Student: The target is ribonuclease VapC from the Microgenomates group: MFIPDTNILIYAFEGKEPFASLLVEWTKKKTLALSVIAVAEFMVGATDEEIERLGILVESVEVYKIDYEIGKLAAMYRREFLRKKKKAFLLDCMLAATAKVHNLTLVTVNKADFPMKDIKILEP

The starting design is a 67-residue minibinder: MKEKHRRILRRALRRLIEAAKKVGDEELVEEAEEALDEVDSKDSEEMAELVFQIDMGGARVAKEMQQ

The predicted pose of the binder on its target:
């Protein structure tokens, strides 16, 4: 199962390749998952029309929420990276923790934002 | 819920068809018209796939308008 970061969602909704075609394929194969964090971050900048179309997508795919287990792991990622002077924002750590807990492949165009060694990452 | 989603998709497809006609992309017009005719028969997953296909069409038209 694949879980995209916010930028992948933005590019797909812009119709940008290969992101739009990948999300079509993952939707068709039922291998697309979303994080509520990435959905919220996307909606902040989205047009009303994009939000309406996103509503169609979220009815057919798994949307993962942030619970205490994921929040705790995200905090541990953030604390570790602060000690190592690595830039990993808390929202990115929450997305990575979601991928870890649910054994998902995180999809990003910027692997450097996710310095975790214990998650699977796809850079399209 | 499905009927609301079908209305959203029909509106988006009609806009895409209109835009494709303005740039003279006859192939995209034909594809979008076929998708519009089939909206009522699509299930939830097929409707979700169409979301991204519409976005791809919009990007194609935007590029054609700039050239």
């Amino acid at each position: 199962m694949f879980i995209p970061d916010t930028n992948i969602l933005i590019y797909a909704f812009e119709g940008k390749e290969p992101f739009a075609s990948l999300l079509v394929e993952w939707t068709k194969k039922k291998t697309l998952a979303l994080s509520v964090i990435a959905v919220a971050e996307f909606m902040v900048g989205a047009t009303d029309e994009e939000i309406e179309r996103l509503g169609i997508l979220v009815e057919s795919v798994e949307v993962y929420k942030i619970d205490y287990e994921i929040g705790k792991l995200a905090a541990m990622y953030r604390r570790e990276f602060l000690r190592k002077k690595k830039k990993a924002f808390l929202l990115d750590c929450m997305l990575a923790a979601t991928a870890k807990v649910h054994n998902l492949t995180l999809v990003t165009v910027n692997k450097a934002d996710f310095p975790m060694k214990d998650i699977k990452i796809l850079e399209p | 819920m499905k009927e609301k989603h079908r209305r959203i998709l029909r509106r988006a497809l009609r806009r895409l068809i209109e835009a494709a006609k303005k740039v003279g992309d006859e192939e995209l017009v034909e594809e979008a018209e076929e998708a519009l005719d089939e909206v009522d028969s699509k299930d939830s997953e097929e409707m979700a796939e169409l979301v991204f296909q519409i976005d791809m069409g919009g990007a194609r038209v935007a590029k054609e308008m700039q050239q």

Where do they meet?

Tutor: On a mostly helical surface. The binder's first helix lies along the target's Glu49, Glu52, Ile56 and Glu59. Its third helix covers the target's hydrophobic Phe13, Leu23, Val24 and Leu57, with Thr27, Lys30 and Arg53 nearby. All structures and outcomes here are computational predictions, not experimental measurements.

Student: Binder Ala12, in the first helix, makes no steady contact. What happens to binding if we go with Ala12 to Gln?

Tutor: Predicted binding improves greatly, and this becomes the working design. Gln12 packs against the target's Glu49 and Arg53, and hydrogen-bonds to Glu52, Arg53 and the backbone of Glu49. Its amide both donates and accepts hydrogen bonds, which probably suits this mixed-charge patch beyond alanine's reach.

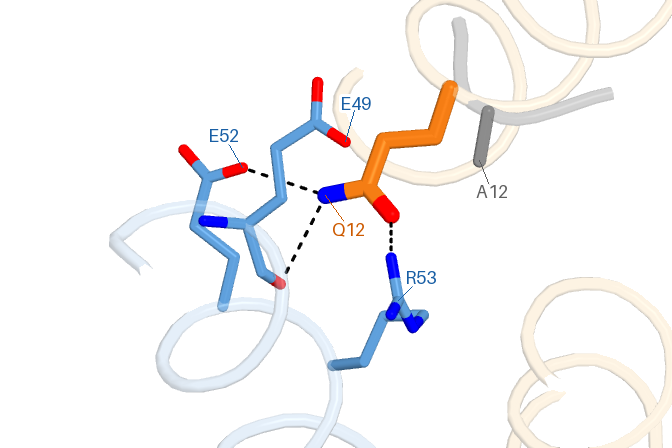
Ala12 to Gln beside the target's Glu49, Glu52 and Arg53, with the old side chain gray, the new one orange and target residues blue. In every panel, a dashed line is a polar contact in that particular model; the discussion ignores those that don't recur across predictions.

Student: In the third helix, binder Phe52 rests on the target's Phe13, Leu23, Val24 and Leu57. Tell me if Phe52 to Leu compromises binding.

Tutor: No, predicted binding is about the same, so the working design stands. Leucine trades the target's Leu57 for Thr27 and keeps the rest. This hydrophobic patch apparently doesn't require an aromatic ring.

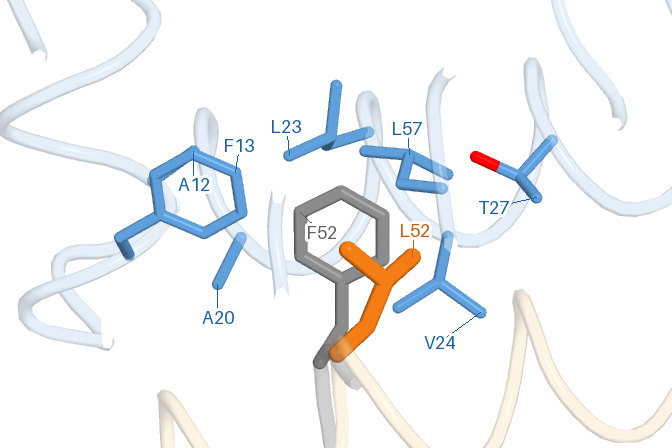
Phe52 to Leu among the target's Phe13, Leu23, Val24, Thr27 and Leu57.

Student: Binder Leu9 leans on the target's Ile56. Should I prioritize Leu9 to Pro when choosing which binders to make?

Tutor: No, predicted binding falls sharply, and no reliable bound arrangement emerges. Proline lacks the backbone NH that a helix needs, so it may distort the first helix while also removing a hydrophobic contact.

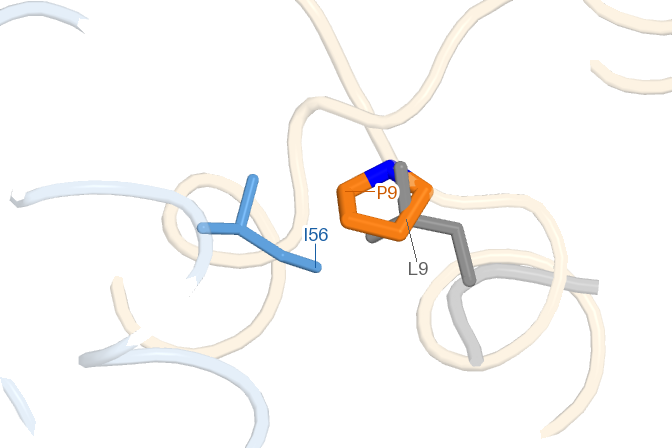
Leu9 to Pro near the target's Ile56, overlaid on the working design's pose.

Student: Binder Glu45, in the third helix, only grazes the target's Thr27, Lys28, Lys30 and Ser60. Does Glu45 to Thr leave binding intact?

Tutor: Yes, and it is predicted to improve it, so we carry it forward. Thr45 packs against the target's Thr27 and hydrogen-bonds to Lys30. A short side chain with a hydroxyl seems to settle here better than flexible glutamate.

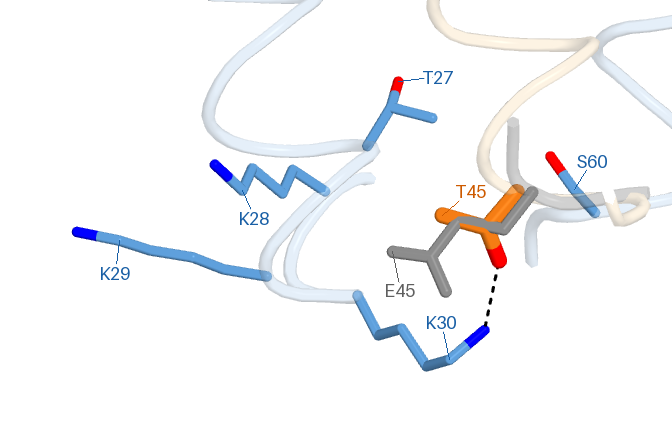
Glu45 to Thr near the target's Thr27, Lys28, Lys30 and Ser60.

Student: Binder Arg11 forms a salt bridge with the target's Glu52, while binder Asp55 touches Phe13 and pairs with Arg53. What happens with Arg11 to Glu plus Asp55 to Glu?

Tutor: Modelled binding gets much weaker. Glu55 retains its target partners, but Glu11 loses steady contact, and binder Thr45 loses its hydrogen bond. Placing an acid near the target's Glu52 is plausibly costly, though either substitution could contribute.

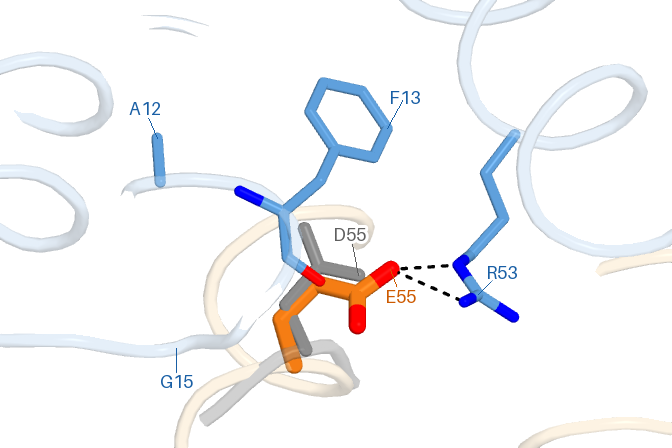
Asp55 to Glu beside the target's Phe13 and Arg53.

Student: Binder Phe52 now also touches the target's Ala12, and Asp55 still meets Phe13 and Arg53. Tell me if Phe52 to Leu with Asp55 to Ala compromises binding.

Tutor: It doesn't; predicted binding strengthens, and both join the working design. Leu52 covers the target's Ala12, Phe13, Leu23 and Val24. Ala55 keeps Phe13 without the salt bridge, and binder Val51 gains a backbone hydrogen bond to Arg53. Since leucine alone was neutral earlier, alanine probably helps, perhaps by favoring the helix and removing charge beside an aromatic ring.

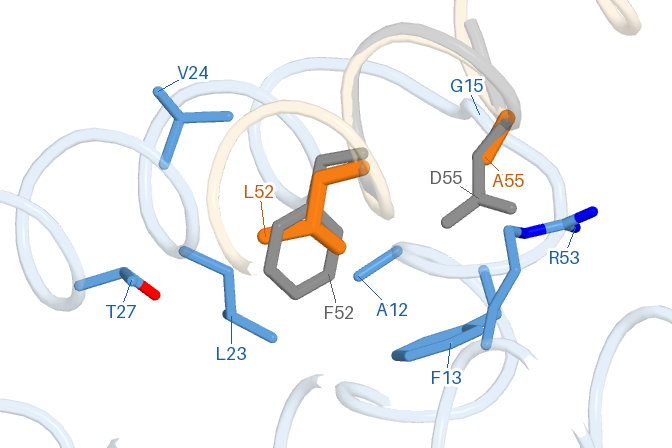
Phe52 to Leu and Asp55 to Ala near the target's Ala12, Phe13, Leu23, Val24 and Arg53.

Student: Binder Ser44 brushes the target's Ser60, and binder Ala59 sits against Gly15 in a target loop. Should I prioritize Ser44 to Met with Ala59 to Asn?

Tutor: There's no particular reason to; predicted binding barely changes, so neither is kept. Met44 reaches the target's Glu59 and makes a backbone hydrogen bond to Ser60, while Asn59 stays on Gly15. These peripheral contacts may be too exposed to add much.

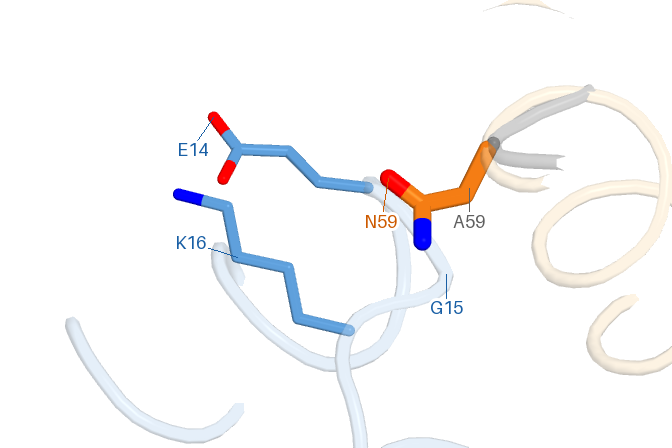
Ala59 to Asn beside the target's Glu14, Gly15 and Lys16.

Student: Binder Val51 contacts the target's Phe13, Arg53 and Ile56, and Leu52 covers the hydrophobic patch. Does Val51 to Pro with Leu52 to Phe leave binding intact?

Tutor: No, it impairs predicted binding. Phe52 regains the target's Leu57, but Pro51 loses Phe13, and binder Thr45 and Ala48 lose their contacts. Phenylalanine and leucine were comparable before, so a proline disturbing the third helix is the likelier cause.

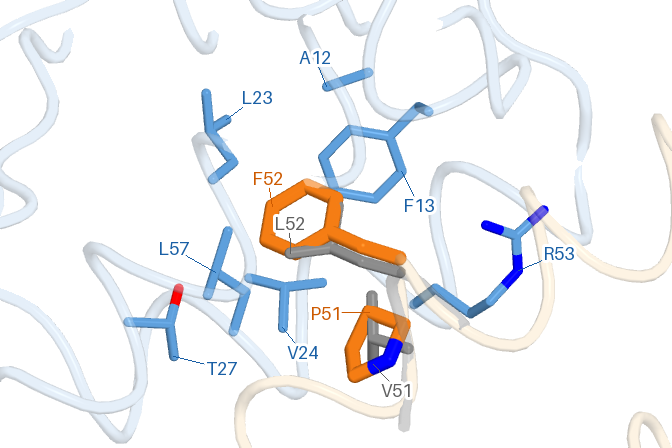
Val51 to Pro and Leu52 to Phe near the target's Phe13, Val24, Arg53 and Leu57.

Student: Binder Ile8 touches the target's Glu52 and Ile56, and Leu9 shares Ile56. What happens if we go with Ile8 to Leu and Leu9 to Gln?

Tutor: Predicted binding becomes far weaker, with no dependable placement of the binder. I suspect polar glutamine is a poor partner for the target's Ile56, although the changed shape at binder position 8 could matter too.

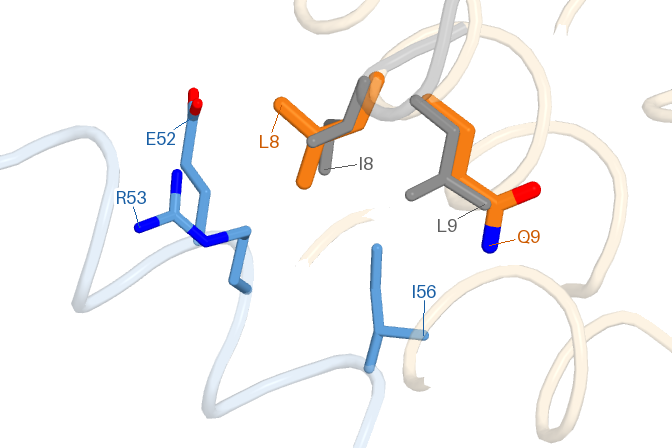
Ile8 to Leu and Leu9 to Gln near the target's Glu52, Arg53 and Ile56, overlaid on the working design's pose.

Student: Binder Leu9 has that Ile56 contact, and Arg11 pairs with the target's Glu52. Tell me if Leu9 to Asn with Arg11 to Leu compromises binding.

Tutor: Yes, severely, according to the prediction, and the bound arrangement is again uncertain. The pair removes both a hydrophobic side chain and a complementary charge. Every variant replacing binder Leu9 has fared badly, suggesting it matters, but these two effects can't be separated.

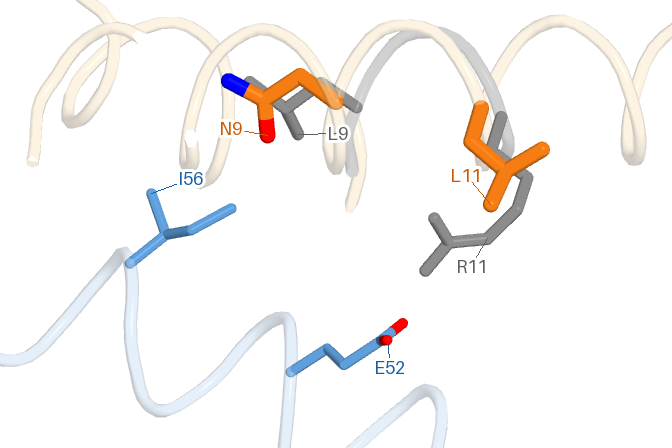
Leu9 to Asn and Arg11 to Leu near the target's Glu52 and Ile56, overlaid on the working design's pose.

Student: Binder Thr45 engages the target's Thr27 and Lys30, while the binder's Glu49 lies against Val24, Thr27 and Lys28. Should I prioritize Thr45 to Val with Glu49 to Phe?

Tutor: No, deprioritize it; computed binding falls. Phe49 keeps the same neighbors, but Val45 hardly touches the target. Valine resembles threonine without the hydroxyl, so the lost hydrogen bond is a plausible cause, as is the added bulk at position 49.

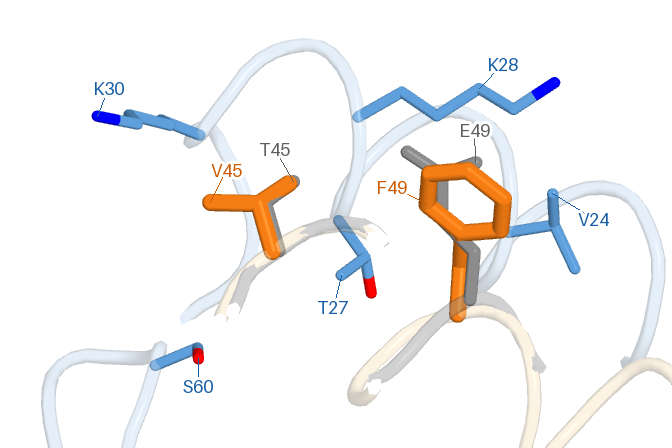
Thr45 to Val and Glu49 to Phe near the target's Val24, Thr27, Lys28 and Lys30.

Student: Binder Arg15 forms a salt bridge with the target's Glu49, and Ala55 touches Phe13. Does Arg15 to Lys with Ala55 to Glu leave binding intact?

Tutor: No, predicted binding is greatly impaired. Lys15 keeps the bridge and Glu55 adds one to the target's Arg53, yet binder Gln12 loses its hold on Glu49 and Glu52. Disrupting that network may outweigh the new charge pair. Both variants containing Glu55 do poorly, though neither isolates it.

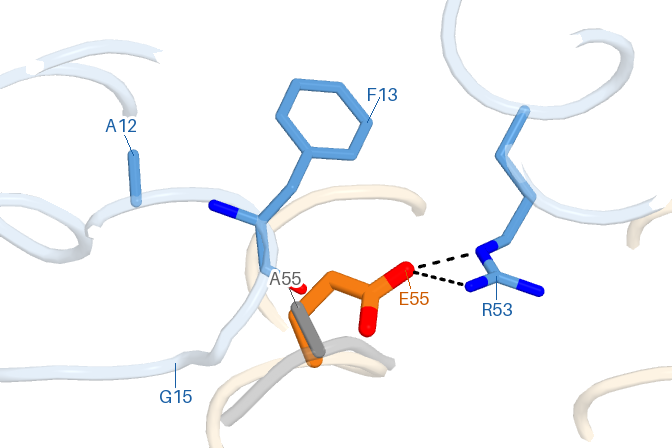
Ala55 to Glu beside the target's Phe13 and Arg53.

Student: Binder Val51 sits against the target's Phe13, Arg53 and Ile56, and Met56 against Ala20. What happens with Val51 to Tyr and Met56 to Ala?

Tutor: Binding is expected to weaken greatly. Tyr51 loses the target's Phe13 and the backbone hydrogen bond to Arg53, while Ala56 scarcely reaches Ala20. Binder Ile8 and Gln12 also lose contacts. Tyrosine may crowd the interface while alanine leaves a gap.

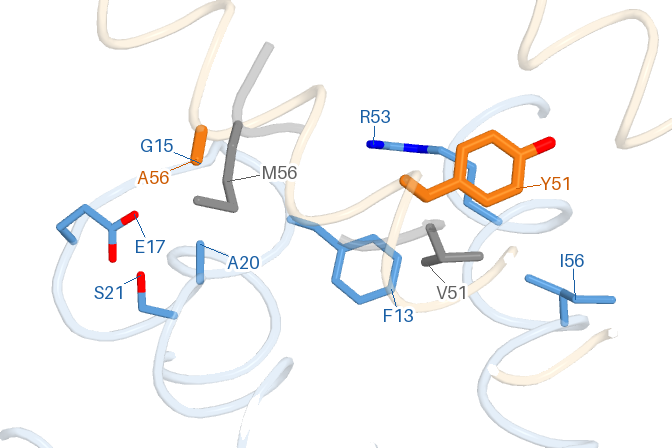
Val51 to Tyr and Met56 to Ala near the target's Phe13, Ala20, Arg53 and Ile56.

Student: Binder Ile8 meets the target's Glu52 and Ile56, and Ala59 meets Gly15. Tell me if Ile8 to Thr with Ala59 to Ile compromises binding.

Tutor: Yes, predicted binding drops. Thr8 keeps both partners and Ile59 adds the target's Lys16, so the contacts don't explain it. Threonine may simply offer Ile56 less hydrophobic surface.

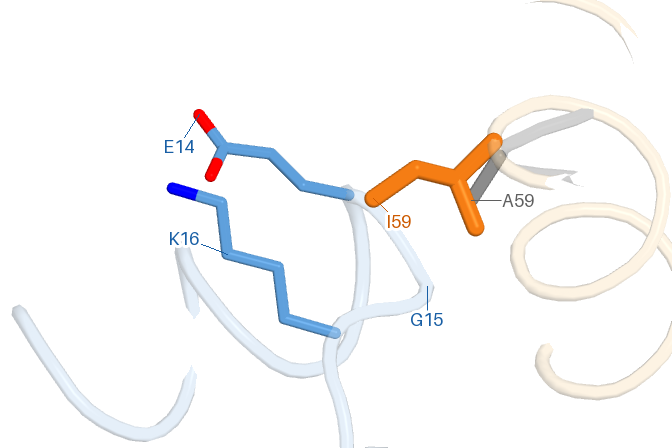
Ala59 to Ile beside the target's Glu14, Gly15 and Lys16.

Student: The binder's Glu49 still touches the target's Val24, Thr27 and Lys28, and Val51 touches Phe13, Arg53 and Ile56. Should I prioritize Glu49 to Val with Val51 to Ala?

Tutor: Yes, predicted binding rises, and this becomes the working design. Val49 keeps the target's Thr27 and Lys28, while Ala51 keeps only its packing against Arg53. Fewer contacts don't account for a gain. Alanine's preference for helices or a better fit of smaller side chains might, but neither substitution can be credited alone.

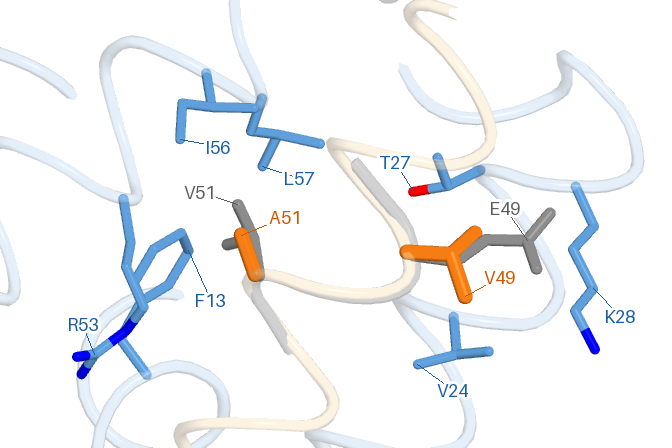
Glu49 to Val and Val51 to Ala near the target's Phe13, Thr27, Lys28, Arg53 and Ile56.

Student: Binder Gly58, in the third helix, has no steady target contact. Does Gly58 to Asn leave binding intact?

Tutor: Yes, predicted binding is essentially untouched, and the working design stays. Asn58 only skims the target's Arg53, probably too lightly to matter.

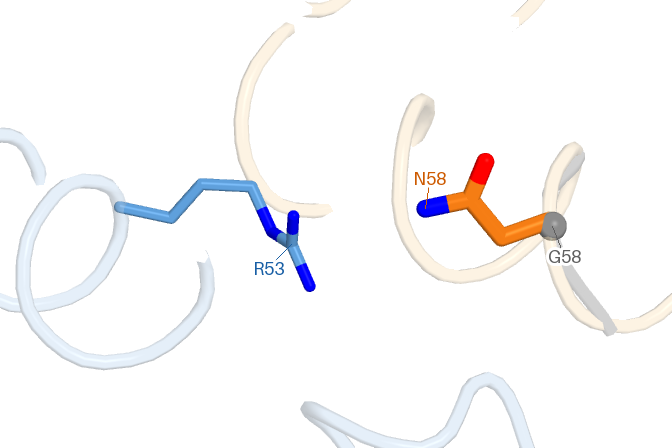
Gly58 to Asn near the target's Arg53.

Student: Binder Met1 touches the target's Glu59, while Glu33, in the second helix, has no steady target contact. What happens with Met1 to Ser and Glu33 to Arg?

Tutor: Nothing really; modelled binding is roughly unchanged, so neither is kept. Neither new residue holds on to the target, suggesting that the terminal methionine's contact is dispensable.

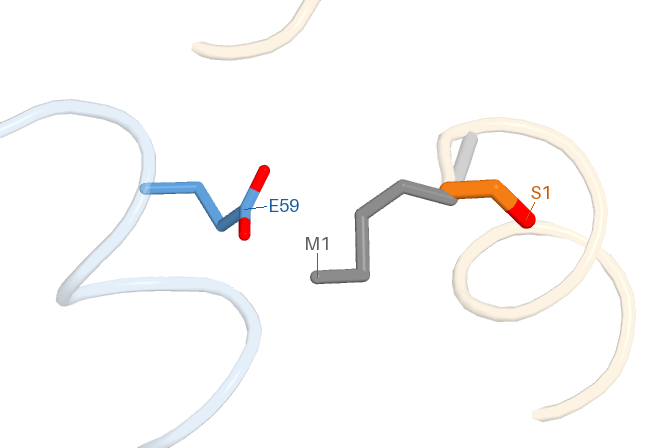
Met1 to Ser near the target's Glu59.

Student: Which design comes out best overall?

Tutor: The one carrying Gln12, Thr45, Val49, Ala51, Leu52 and Ala55. It is predicted to bind far better than the start, with a confidently modelled interface.

Its sequence is: MKEKHRRILRRQLRRLIEAAKKVGDEELVEEAEEALDEVDSKDSTEMAVLALQIAMGGARVAKEMQQ

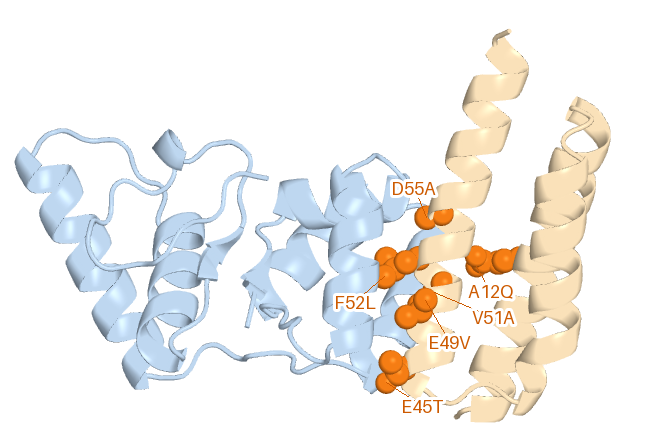
The final complex, with the target pale blue, the binder pale orange and side chains that differ from the start as orange spheres.

Student: So what does this target want from a binder?

Tutor: On the binder's first helix, the predictions favor hydrophobic Ile8 and Leu9 against the target's Ile56, and Gln12 hydrogen-bonding among Glu49, Glu52 and Arg53. Binder Arg11 and Arg15 complement those acids, though neither was changed alone.

On the third helix, they favor Thr45 reaching the target's Lys30, leucine or phenylalanine at 52 over Phe13, Leu23 and Val24, and compact nonpolar residues at 49, 51 and 55, with Met56 retained against Ala20.

They argue against proline in either contact helix and, less certainly because those substitutions came in pairs, against polar residues at binder positions 8 and 9, aromatic bulk at 49 and 51, and glutamate at 11 or 55. Extra peripheral contacts or a salt bridge to the target's Arg53 don't by themselves promise stronger predicted binding.